Interviewer: The target is the peptidase C83 domain of glutathione gamma-glutamylcysteinyltransferase 3 from Lotus japonicus: MASAGLYRRVLPSPPAIDFASPEGKKIFVEALGQGTMEGFFKLVSYYQTQSEPAYCGLATLTVVLNALSIDPGRKWKGPWRWFDDSMLDCCEPLEKIKVQGITFGKVACLARCNGAHVEAFRSNESTVSDFRDRVISCCSSEDRHLIVSYHRSGLKQTGEGHFSPIGGYHAERDMVLILDVTRYKYPPHWVPLTLLWDAMNTIDRATGLQRGYMIISKLKR

The starting design is an 84-residue minibinder: SVLVDLNELDKADDYIALFILKGGSGDDPPHSASGLESLLADVDKALDKAQEAGKKTVEISKETLKKVREFFEFIGVPLDIKEQ

Folding the sequences together gives this model.
């Protein structure tokens, strides 16, 4: 007799380490003590499952905008004024995104359109050293969150292009926490920073441009 | 049996899984709750086997591919999985 699985895919380990595993918990405690889990608490408070198979970019941005306490300026449901991934419609029709997904540049557009400041870096505009420094900076703060655009095959995962927010950093192992918004497929997981960089340093066939990462924060008042 | 692209079948898996997760089903047997769960299990097993073998194509039965195509028609998604 087999028990029901929680996730639809087996997380490839290595290279990933399941966040909820004994080893994942040890990494979390160490990273927390190092001050590089500061953004995790706001992100996890709004961590959600993407509402459509093609909405990983929208769901990722939704988590980040809510973690930054940015007001969508309209009601979601009842008294709540939180972003939902179906609200992110100001740069491309949602019906098109539902079929085709969304590109790196369009996620940046949606962030700006919804009142965020965005620093976007394609992999050919950055180095792995710059990426590491910016991950450390974002993970040491609640005020700035980092979104990665990468190809899942670089992590030995099934699927193609994907977006996730980065929830933390562990210095000794040089690992980052991926808060995967496809929550029915993979758990949150730690991956080597350099492997994630290699997965970002790829061409998105939809644009002919490289993938990358972006840093989202509130607009200065 | 036939060969299909791993990432195309993985996409189909996502559609089936999310449809079920959101409580979706049809009235008729091929798209009943149990029918969709059976289809998802068949697709999952094929993907797991291909992934463990490090392959970029997946071997599935013609019946399974037909059910996946019928599911896309059922939910109105204009996706097609091509035989390799």
């Amino acid at each position: 007799m087999a028990s029901a699985g929680l996730y639809r895919r087996v997380l490839p380990s290595p290279p990933a380490i399941d966040f909820a595993s004994p080893e994942g918990k040890k990494i979390f405690v160490e990273a927390l003590g190092q001050g590089t889990m500061e953004g995790f608490f706001k992100l996890v408070s709004y961590y959600q499952t993407q509402s459509e198979p093609a909405y990983c970019g929208l769901a990722t941005l939704t988590v980040v905008l809510n973690a930054l306490s940015i007001d969508p300026g309209r009601k979601w449901k009842g008294p709540w004024r939180w972003f939902d991934d179906s609200m992110l419609d100001c740069c491309e029709p949602l019906e098109k995104i539902k079929v085709q997904g969304i590109t790196f540049g369009k996620v940046a557009c949606l962030a700006r359109c919804n009142g965020a400041h965005v620093e976007a870096f394609r992999s050919n505009e950055s180095t792995v050293s710059d990426f590491r420094d910016r991950v450390i900076s974002c993970c040491s703060s609640e005020d700035r969150h980092l979104i990665v655009s990468y190809h899942r095959s670089g992590l030995k995962q099934t699927g193609e292009g994907h977006f996730s927010p980065i929830g933390g950093y562990h210095a000794e192992r040089d690992m980052v926490l991926i808060l995967d918004v496809t929550r029915y497929k993979y758990p949150p997981h730690w991956v080597p920073l350099t492997l994630l960089w290699d997965a970002m340093n790829t061409i998105d066939r939809a644009t002919g441009l490289q993938r990358g990462y972006m840093i989202i924060s509130k607009l200065k008042r | 049996s036939v060969l299909v692209d791993l990432n195309e079948l993985d996409k189909a898996d996502d559609y089936i899984a999310l449809f079920i997760l959101k409580g979706g089903s049809g009235d008729d047997p091929p798209h009943s709750a149990s029918g969709l769960e059976s289809l998802l299990a068949d697709v999952d097993k094929a993907l797991d086997k291909a992934q463990e073998a490090g392959k970029k194509t997946v071997e599935i039965s013609k019946e399974t591919l037909k059910k996946v195509r019928e599911f896309f028609e059922f939910i109105g998604v204009p996706l097609d999985i091509k035989e390799q």

Where do they meet?

Designer: Two binder helices lie against a site made mostly of target loops. It includes a basic stretch at Arg8 and Arg9, and segments around Pro53, Thr158 and Tyr184. Every structure and outcome we discuss is a computed prediction, with no experiment behind it.

Interviewer: Each candidate puts swaps into the baseline, the best binder so far. Take Y15M, A17R and Q51D. Binder Tyr15 touches target Pro53 and Lys98, Ala17 meets target Arg8 and Tyr184, and Gln51 meets target Lys156 and Thr158. Would the complex be more or less stable?

Designer: Slightly less stable, by prediction. Met15 loses the hydrogen bond to target Lys98. Arg17 gains backbone hydrogen bonds but sits near target Arg9, with which Asp51 forms a salt bridge. Repulsion between the arginines may offset the gains.

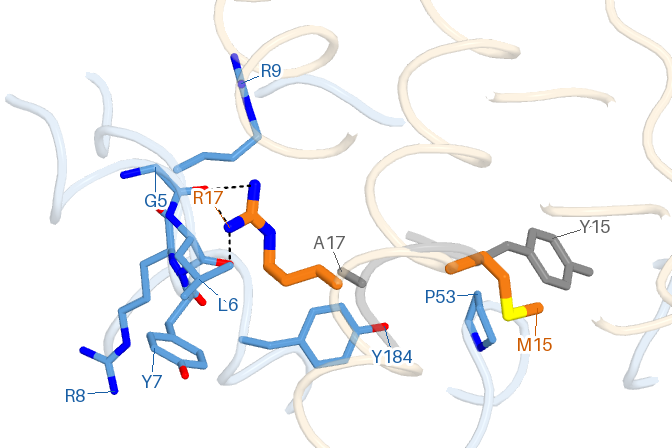
A17R and Y15M near target Arg9, Pro53 and Tyr184, with old side chains gray, new ones orange and target residues blue. The close-ups each come from a single predicted structure, whose polar contacts are dashed; a bond that most other predictions lack is treated as absent in the text.

Interviewer: Consider N7Y, E8N and L47D. Binder Asn7 hydrogen-bonds to the target's Gly159 backbone, Glu8 has no lasting partner, and Leu47 rests against target Arg9. Is binding better, worse or the same?

Designer: Predicted to be far worse, with no reliable placement of the binder. Losing either contact could contribute, but the swaps can't be separated.

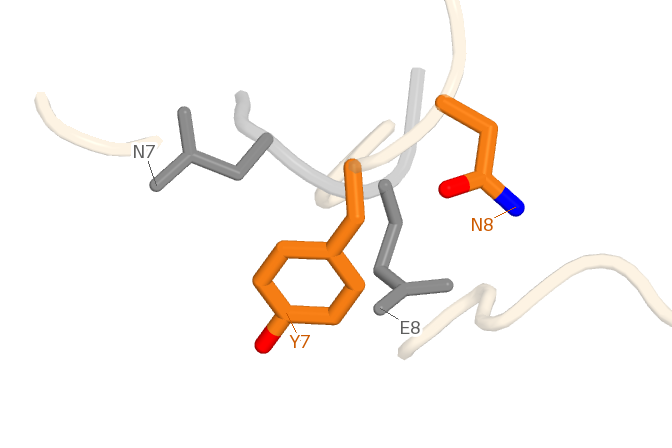
N7Y and E8N, with the old binder overlaid on the new pose and no target residue near enough to draw.

Interviewer: With D14M, L40Y and L47D, we replace side chains lying against target Tyr184, Arg8 and Arg9, respectively. Do we lose affinity?

Designer: Yes, predicted affinity falls sharply. The arrangement is too uncertain to read new contacts from. Disturbing both binder helices at once may be too much.

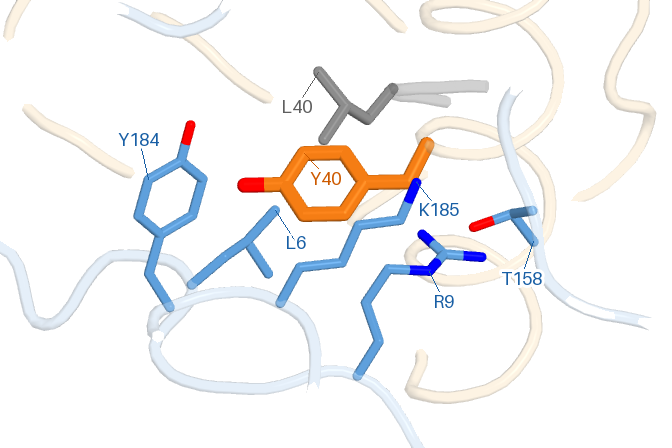
L40Y with target Leu6, Arg9, Thr158, Tyr184 and Lys185, the old binder overlaid on the new pose.

Interviewer: Rate D14W, K22N and L40E as positive, negative or null for affinity. Binder Asp14 and Leu40 have those same partners, while Lys22 bonds to target Ser51 and pairs with target Glu52.

Designer: Strongly negative, the prediction says, and no convincing complex emerges. Asparagine can't preserve lysine's salt bridge, and tryptophan needs much more room than aspartate, so either could hurt.

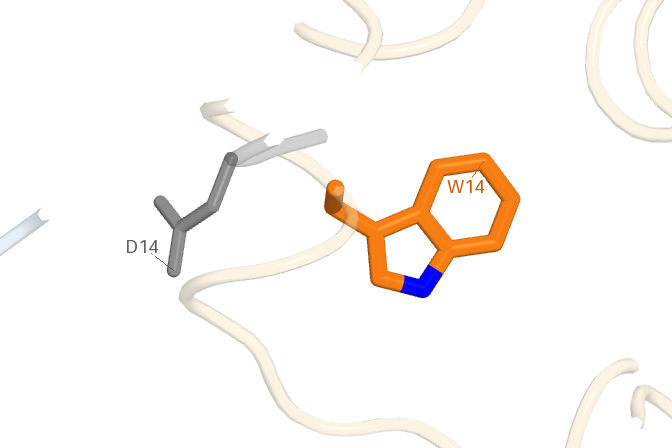
D14W, with the old binder overlaid on the new pose and no target residue in range.

Interviewer: In what direction, if any, would D10E and D44E move binding? Binder Asp10 bonds to target Thr158 and Lys185, and Asp44 bridges target Arg8 and Arg9.

Designer: Predicted binding stays about level, so the baseline stands. Glu10 keeps both partners and adds target Arg9, while Glu44 pairs only with target Arg8. Longer acids seem just to redistribute the salt bridges.

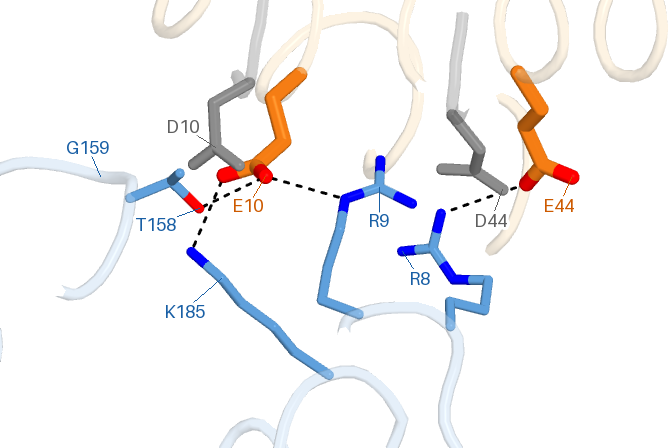
D10E and D44E with target Arg8, Arg9, Thr158 and Lys185.

Interviewer: Suppose D14M, L40Q and Q51K go in, altering the contacts with target Tyr184, Arg8, and Lys156 and Thr158. More or less stable?

Designer: Much less stable as modelled, with the binder's position unresolved. Lysine may be unwelcome beside such a basic surface, though the other swaps could matter as much.

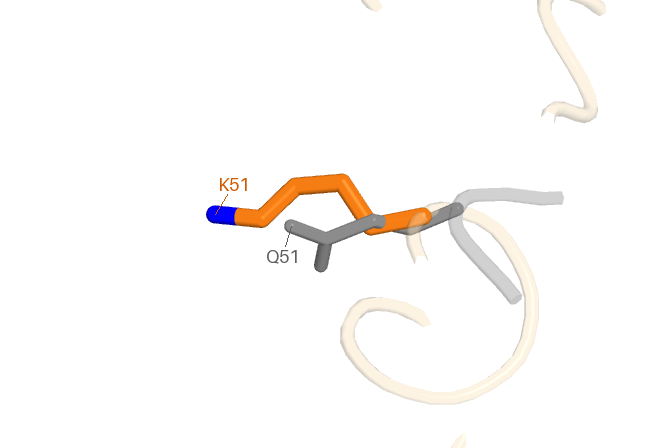
Q51K, with the old binder overlaid on the new pose and no target residue close enough to show.

Interviewer: How does Y15I, L40E and D48Q compare with the baseline? Binder Tyr15 meets target Pro53 and Lys98, Leu40 leans on target Arg8, and Asp48 pairs with target Arg9.

Designer: Worse for predicted binding. No trustworthy contacts come out, so I can only suspect the combined loss of an aromatic ring, a nonpolar contact and a salt bridge.

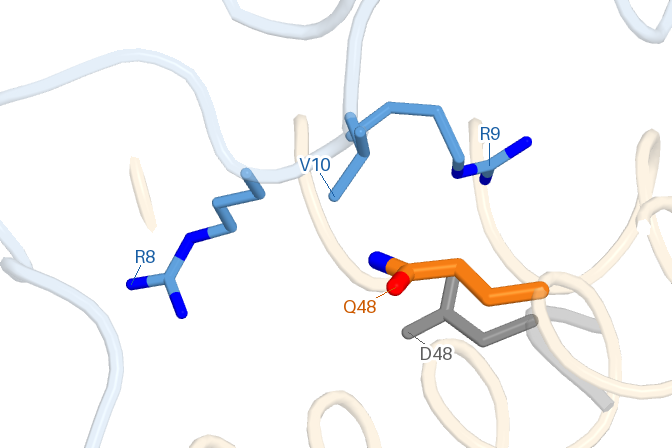
D48Q with target Arg8, Arg9 and Val10.

Interviewer: Do N7R, L18S and K22M cost affinity? Binder Asn7 holds target Gly159, Leu18 nestles among target Glu52, Pro53 and Tyr184, and Lys22 engages target Ser51 and Glu52.

Designer: Yes, computed affinity falls, and the docking is uncertain. Serine is much smaller than leucine and methionine has no charge, which plausibly loosens the hold around target Glu52.

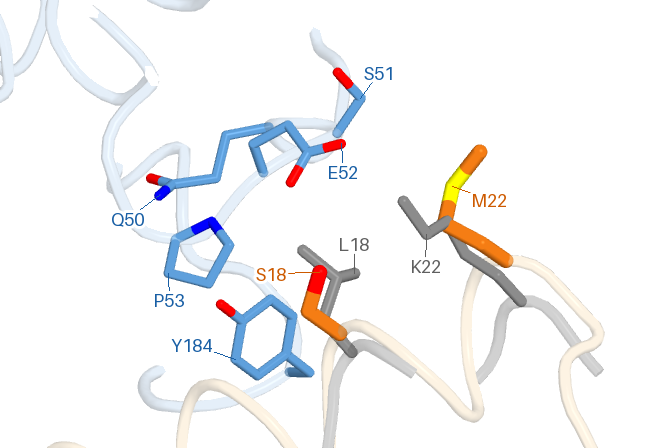
L18S and K22M with target Ser51, Glu52, Pro53 and Tyr184.

Interviewer: Rate E8N, L47D and D48Q. Binder Glu8 has no regular contact, while Leu47 and Asp48 both touch target Arg9.

Designer: Negative for predicted affinity, again without a dependable structure. Every candidate carrying L47D has fared badly, suggesting that leucine suits the hydrocarbon part of that arginine, but the swap never appears alone.

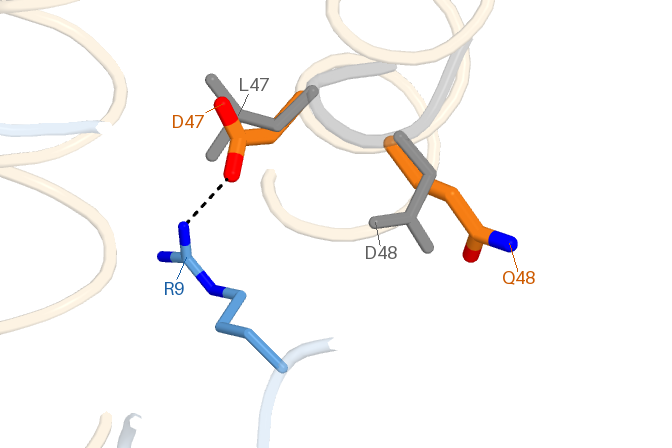
L47D and D48Q with target Arg9.

Interviewer: Which way would D44N and D48N move binding? Both binder aspartates form salt bridges to target Arg9, and Asp44 also reaches target Arg8.

Designer: Upward, by a large predicted margin, making this the baseline. Asn44 hydrogen-bonds to target Arg9, and Asn48 to the backbone of target Arg8 and Val10. Binder Asp14 also gains bonds to target Tyr184 and Lys185. An amide can both donate and accept hydrogen bonds, whereas a charged carboxylate only accepts, which may explain why the pair suits this exposed backbone.

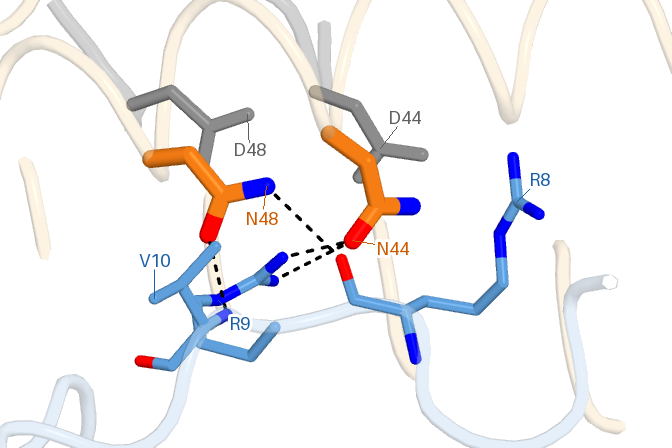
D48N and D44N with target Arg8, Arg9 and Val10.

Interviewer: On that baseline, take D10E and Q51T. Binder Asp10 bonds to target Arg9, Thr158 and Lys185, and Gln51 now hydrogen-bonds to target Val10, Thr158 and Tyr186. Is the complex more or less stable?

Designer: Far less stable in the prediction. Glu10 keeps its partners, but Thr51 only grazes the target. Since D10E was tolerated in another pairing, threonine's short reach is the likelier cause.

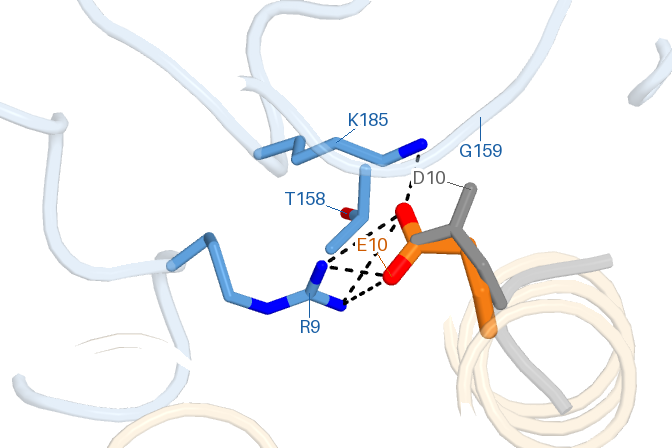
D10E with target Arg9, Thr158, Gly159 and Lys185.

Interviewer: Are P30Q and E52L better, worse or the same? Neither binder Pro30, in a loop, nor Glu52, in the second helix, consistently touches the target.

Designer: Worse for modelled binding. Gln30 still has no steady partner, and Leu52 just brushes target Val10. Those contacts don't explain the drop.

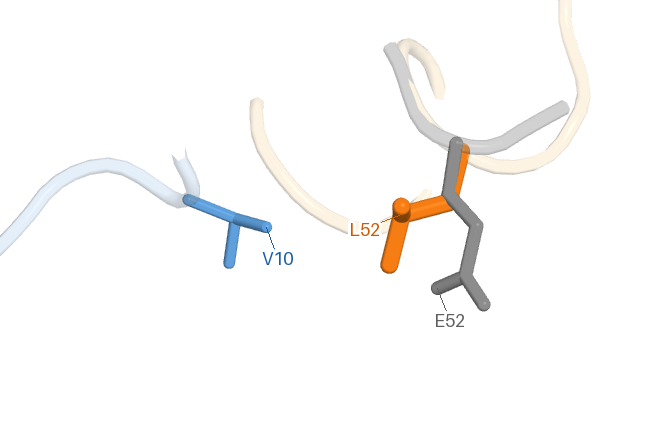
E52L with target Val10.

Interviewer: If we make N7L, L18S and A41D, do we lose affinity? Binder Asn7 bonds to target Gly159, Leu18 sits against target Ser51 through Pro53 and Tyr184, and Ala41 skims target Arg8.

Designer: Yes, a large loss is expected. Leu7 stays in contact but loses the hydrogen bond. Ser18 bonds to target Ser51 but leaves target Glu52 and Tyr184. A new salt bridge from Asp41 to target Arg8 apparently can't compensate.

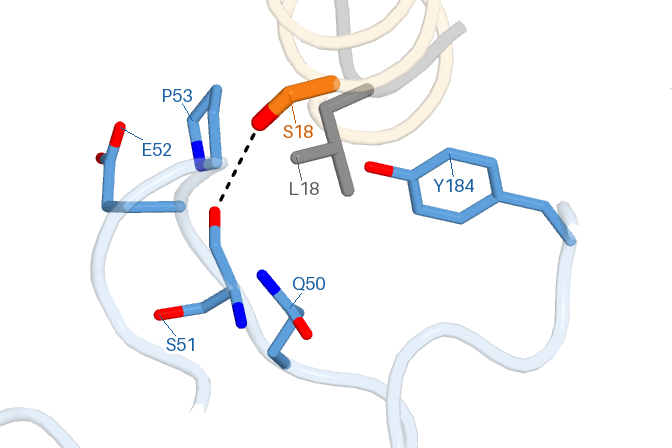
L18S with target Ser51, Glu52, Pro53 and Tyr184.

Interviewer: How would you rate D14S and Q51R? Binder Asp14 engages target Pro53, Tyr184 and Lys185, and Gln51 has its hydrogen bonds to target Val10, Thr158 and Tyr186.

Designer: Most likely negative, going by predicted affinity. Ser14 keeps the bond to target Tyr184 but loses the salt bridge. Arg51 lies against target Pro12 and Thr158 without glutamine's hydrogen bonds. Either loss could be responsible.

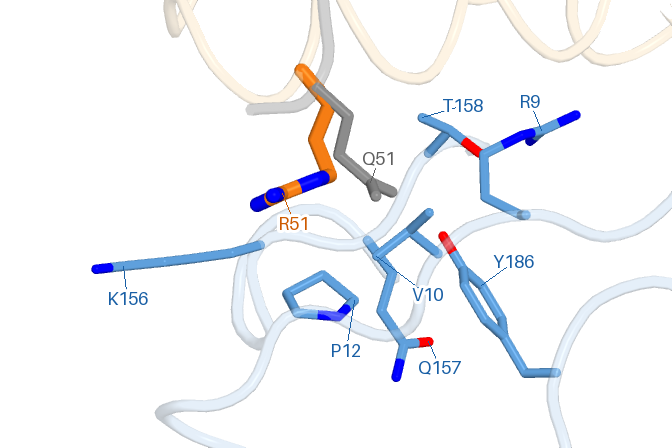
Q51R with target Arg9, Val10, Pro12, Thr158 and Tyr186.

Interviewer: Where would L40W and N44Y take binding? Binder Leu40 now only grazes target Arg8, while Asn44 touches it and bonds to target Arg9.

Designer: Steeply downward, as computed. Both rings settle against target Tyr7, and Tyr44 bonds to the target's Leu6 backbone, but the link to target Arg9 goes. The bulk may shift the binder, since its Asn7 and Asp14 lose contacts too.

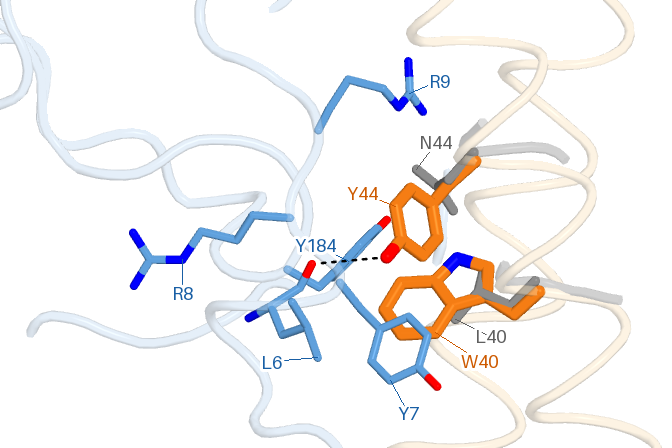
N44Y and L40W with target Leu6, Tyr7, Arg8, Arg9 and Tyr184.

Interviewer: Would L6I and D13Y make the complex more or less stable? Binder Leu6 rests on target Thr158, and Asp13 pairs with target Arg9.

Designer: More stable, by prediction, and both join the baseline. Ile6 keeps the same partner. Tyr13 lies against target Arg9, Tyr184 and Lys185 and bonds to the backbones of target Tyr7 and Tyr184. Tying two target segments together could explain the gain, though neither swap is assessed alone.

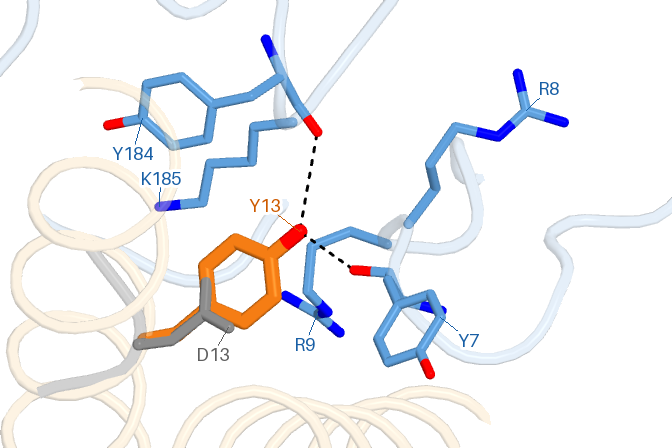
D13Y with target Tyr7, Arg9, Tyr184 and Lys185.

Interviewer: Is a candidate with N44V and N48Y better, worse or the same? Both binder asparagines hydrogen-bond to target Arg9 and to the target backbone nearby.

Designer: Worse in predicted binding. Val44 touches target Arg9 and Tyr48 touches target Val10, but neither makes a hydrogen bond. Packing alone seems a poor substitute along this stretch.

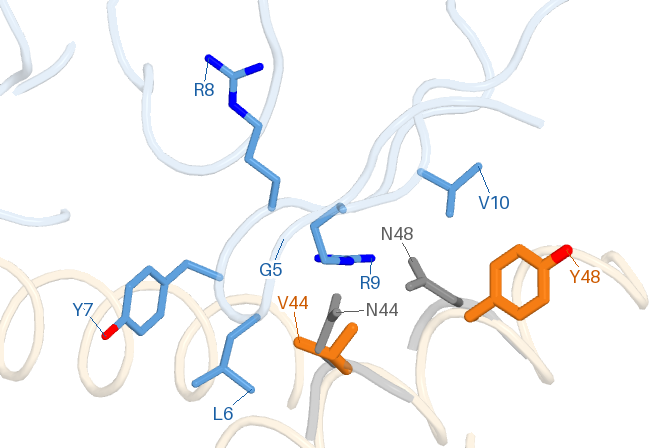
N44V and N48Y with target Gly5 through Val10.

Interviewer: Do we lose affinity with D27S, A33K and S34E? Binder Asp27 is in a loop, Ala33 and Ser34 are in the second helix, and none has a lasting target contact.

Designer: No, a slight gain is predicted, so all three are kept. The new residues have no steady partners either, leaving the gain unexplained by contacts.

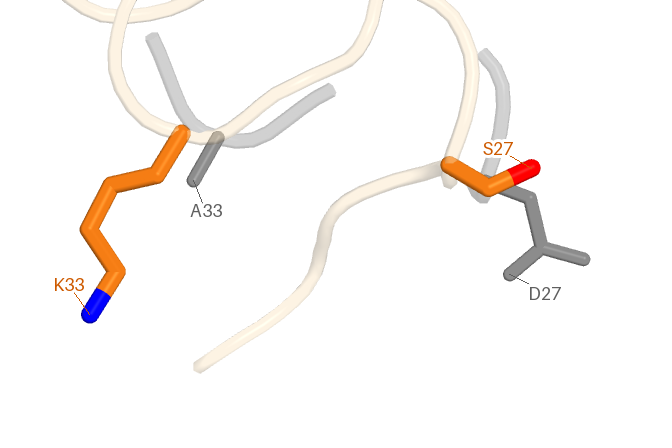
D27S and A33K, with no target residue near enough to draw.

Interviewer: Rate I6L and Q51D. Binder Ile6 touches target Thr158, while Gln51 bonds to target Arg9 and Val10 and lies against target Pro12 and Thr158.

Designer: Negative for computed affinity. Binder Leu6 keeps its contact. Asp51 pairs with target Arg9 and bonds to target Thr158, but loses target Val10 and Pro12. Glutamine's combination of length and an amide probably fits better than an added charge.

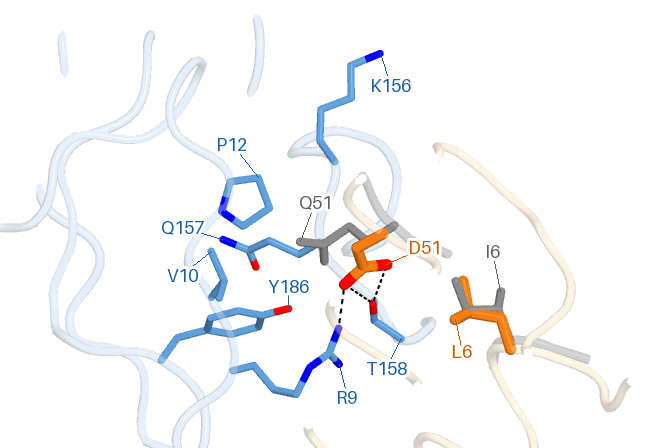
Q51D and I6L with target Arg9, Val10, Pro12 and Thr158.

Interviewer: Which design comes out best overall?

Designer: The one carrying D44N, D48N, L6I, D13Y, D27S, A33K and S34E: SVLVDINELDKAYDYIALFILKGGSGSDPPHSKEGLESLLADVNKALNKAQEAGKKTVEISKETLKKVREFFEFIGVPLDIKEQ

Its predicted binding is far better than the starting design's, and its interface is modelled with confidence.

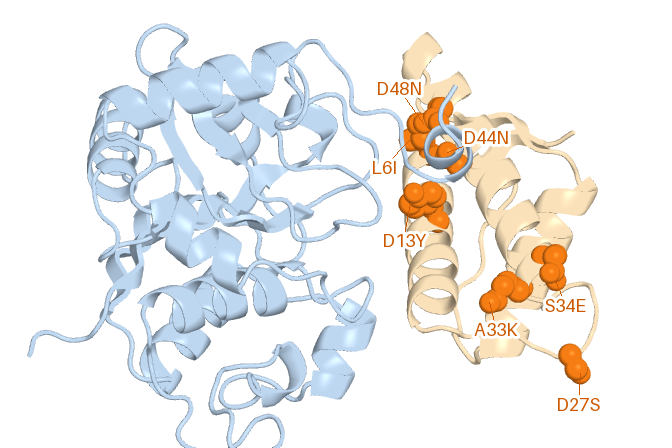
The whole final complex, with the target pale blue, the binder pale orange and side chains that differ from the start as orange spheres.

Interviewer: So what does this target want from a binder?

Designer: On the second helix, the predictions favor neutral amides. Binder Asn44, Asn48 and Gln51 hydrogen-bond to target Arg9 and the backbone around it, while binder Leu40 and Leu47 supply nonpolar contact with target Tyr7 and Arg9.

On the first helix, they favor a tyrosine at 13 spanning target Tyr7 and Tyr184, acids at 10 and 14 facing target Lys185, and a leucine at 18 against target Pro53 and Tyr184. Binder Asn7 and Lys22 add polar links to target Gly159 and Glu52.

Because the swaps come in groups, advice on any single position is an inference. Still, the predictions lean against replacing binder Gln51, shrinking Leu18, making position 47 acidic, or putting bulky rings at 40, 44 and 48. They also discourage adding acids simply because the site is basic: near target Arg9, they favor side chains that can also hydrogen-bond to the backbone.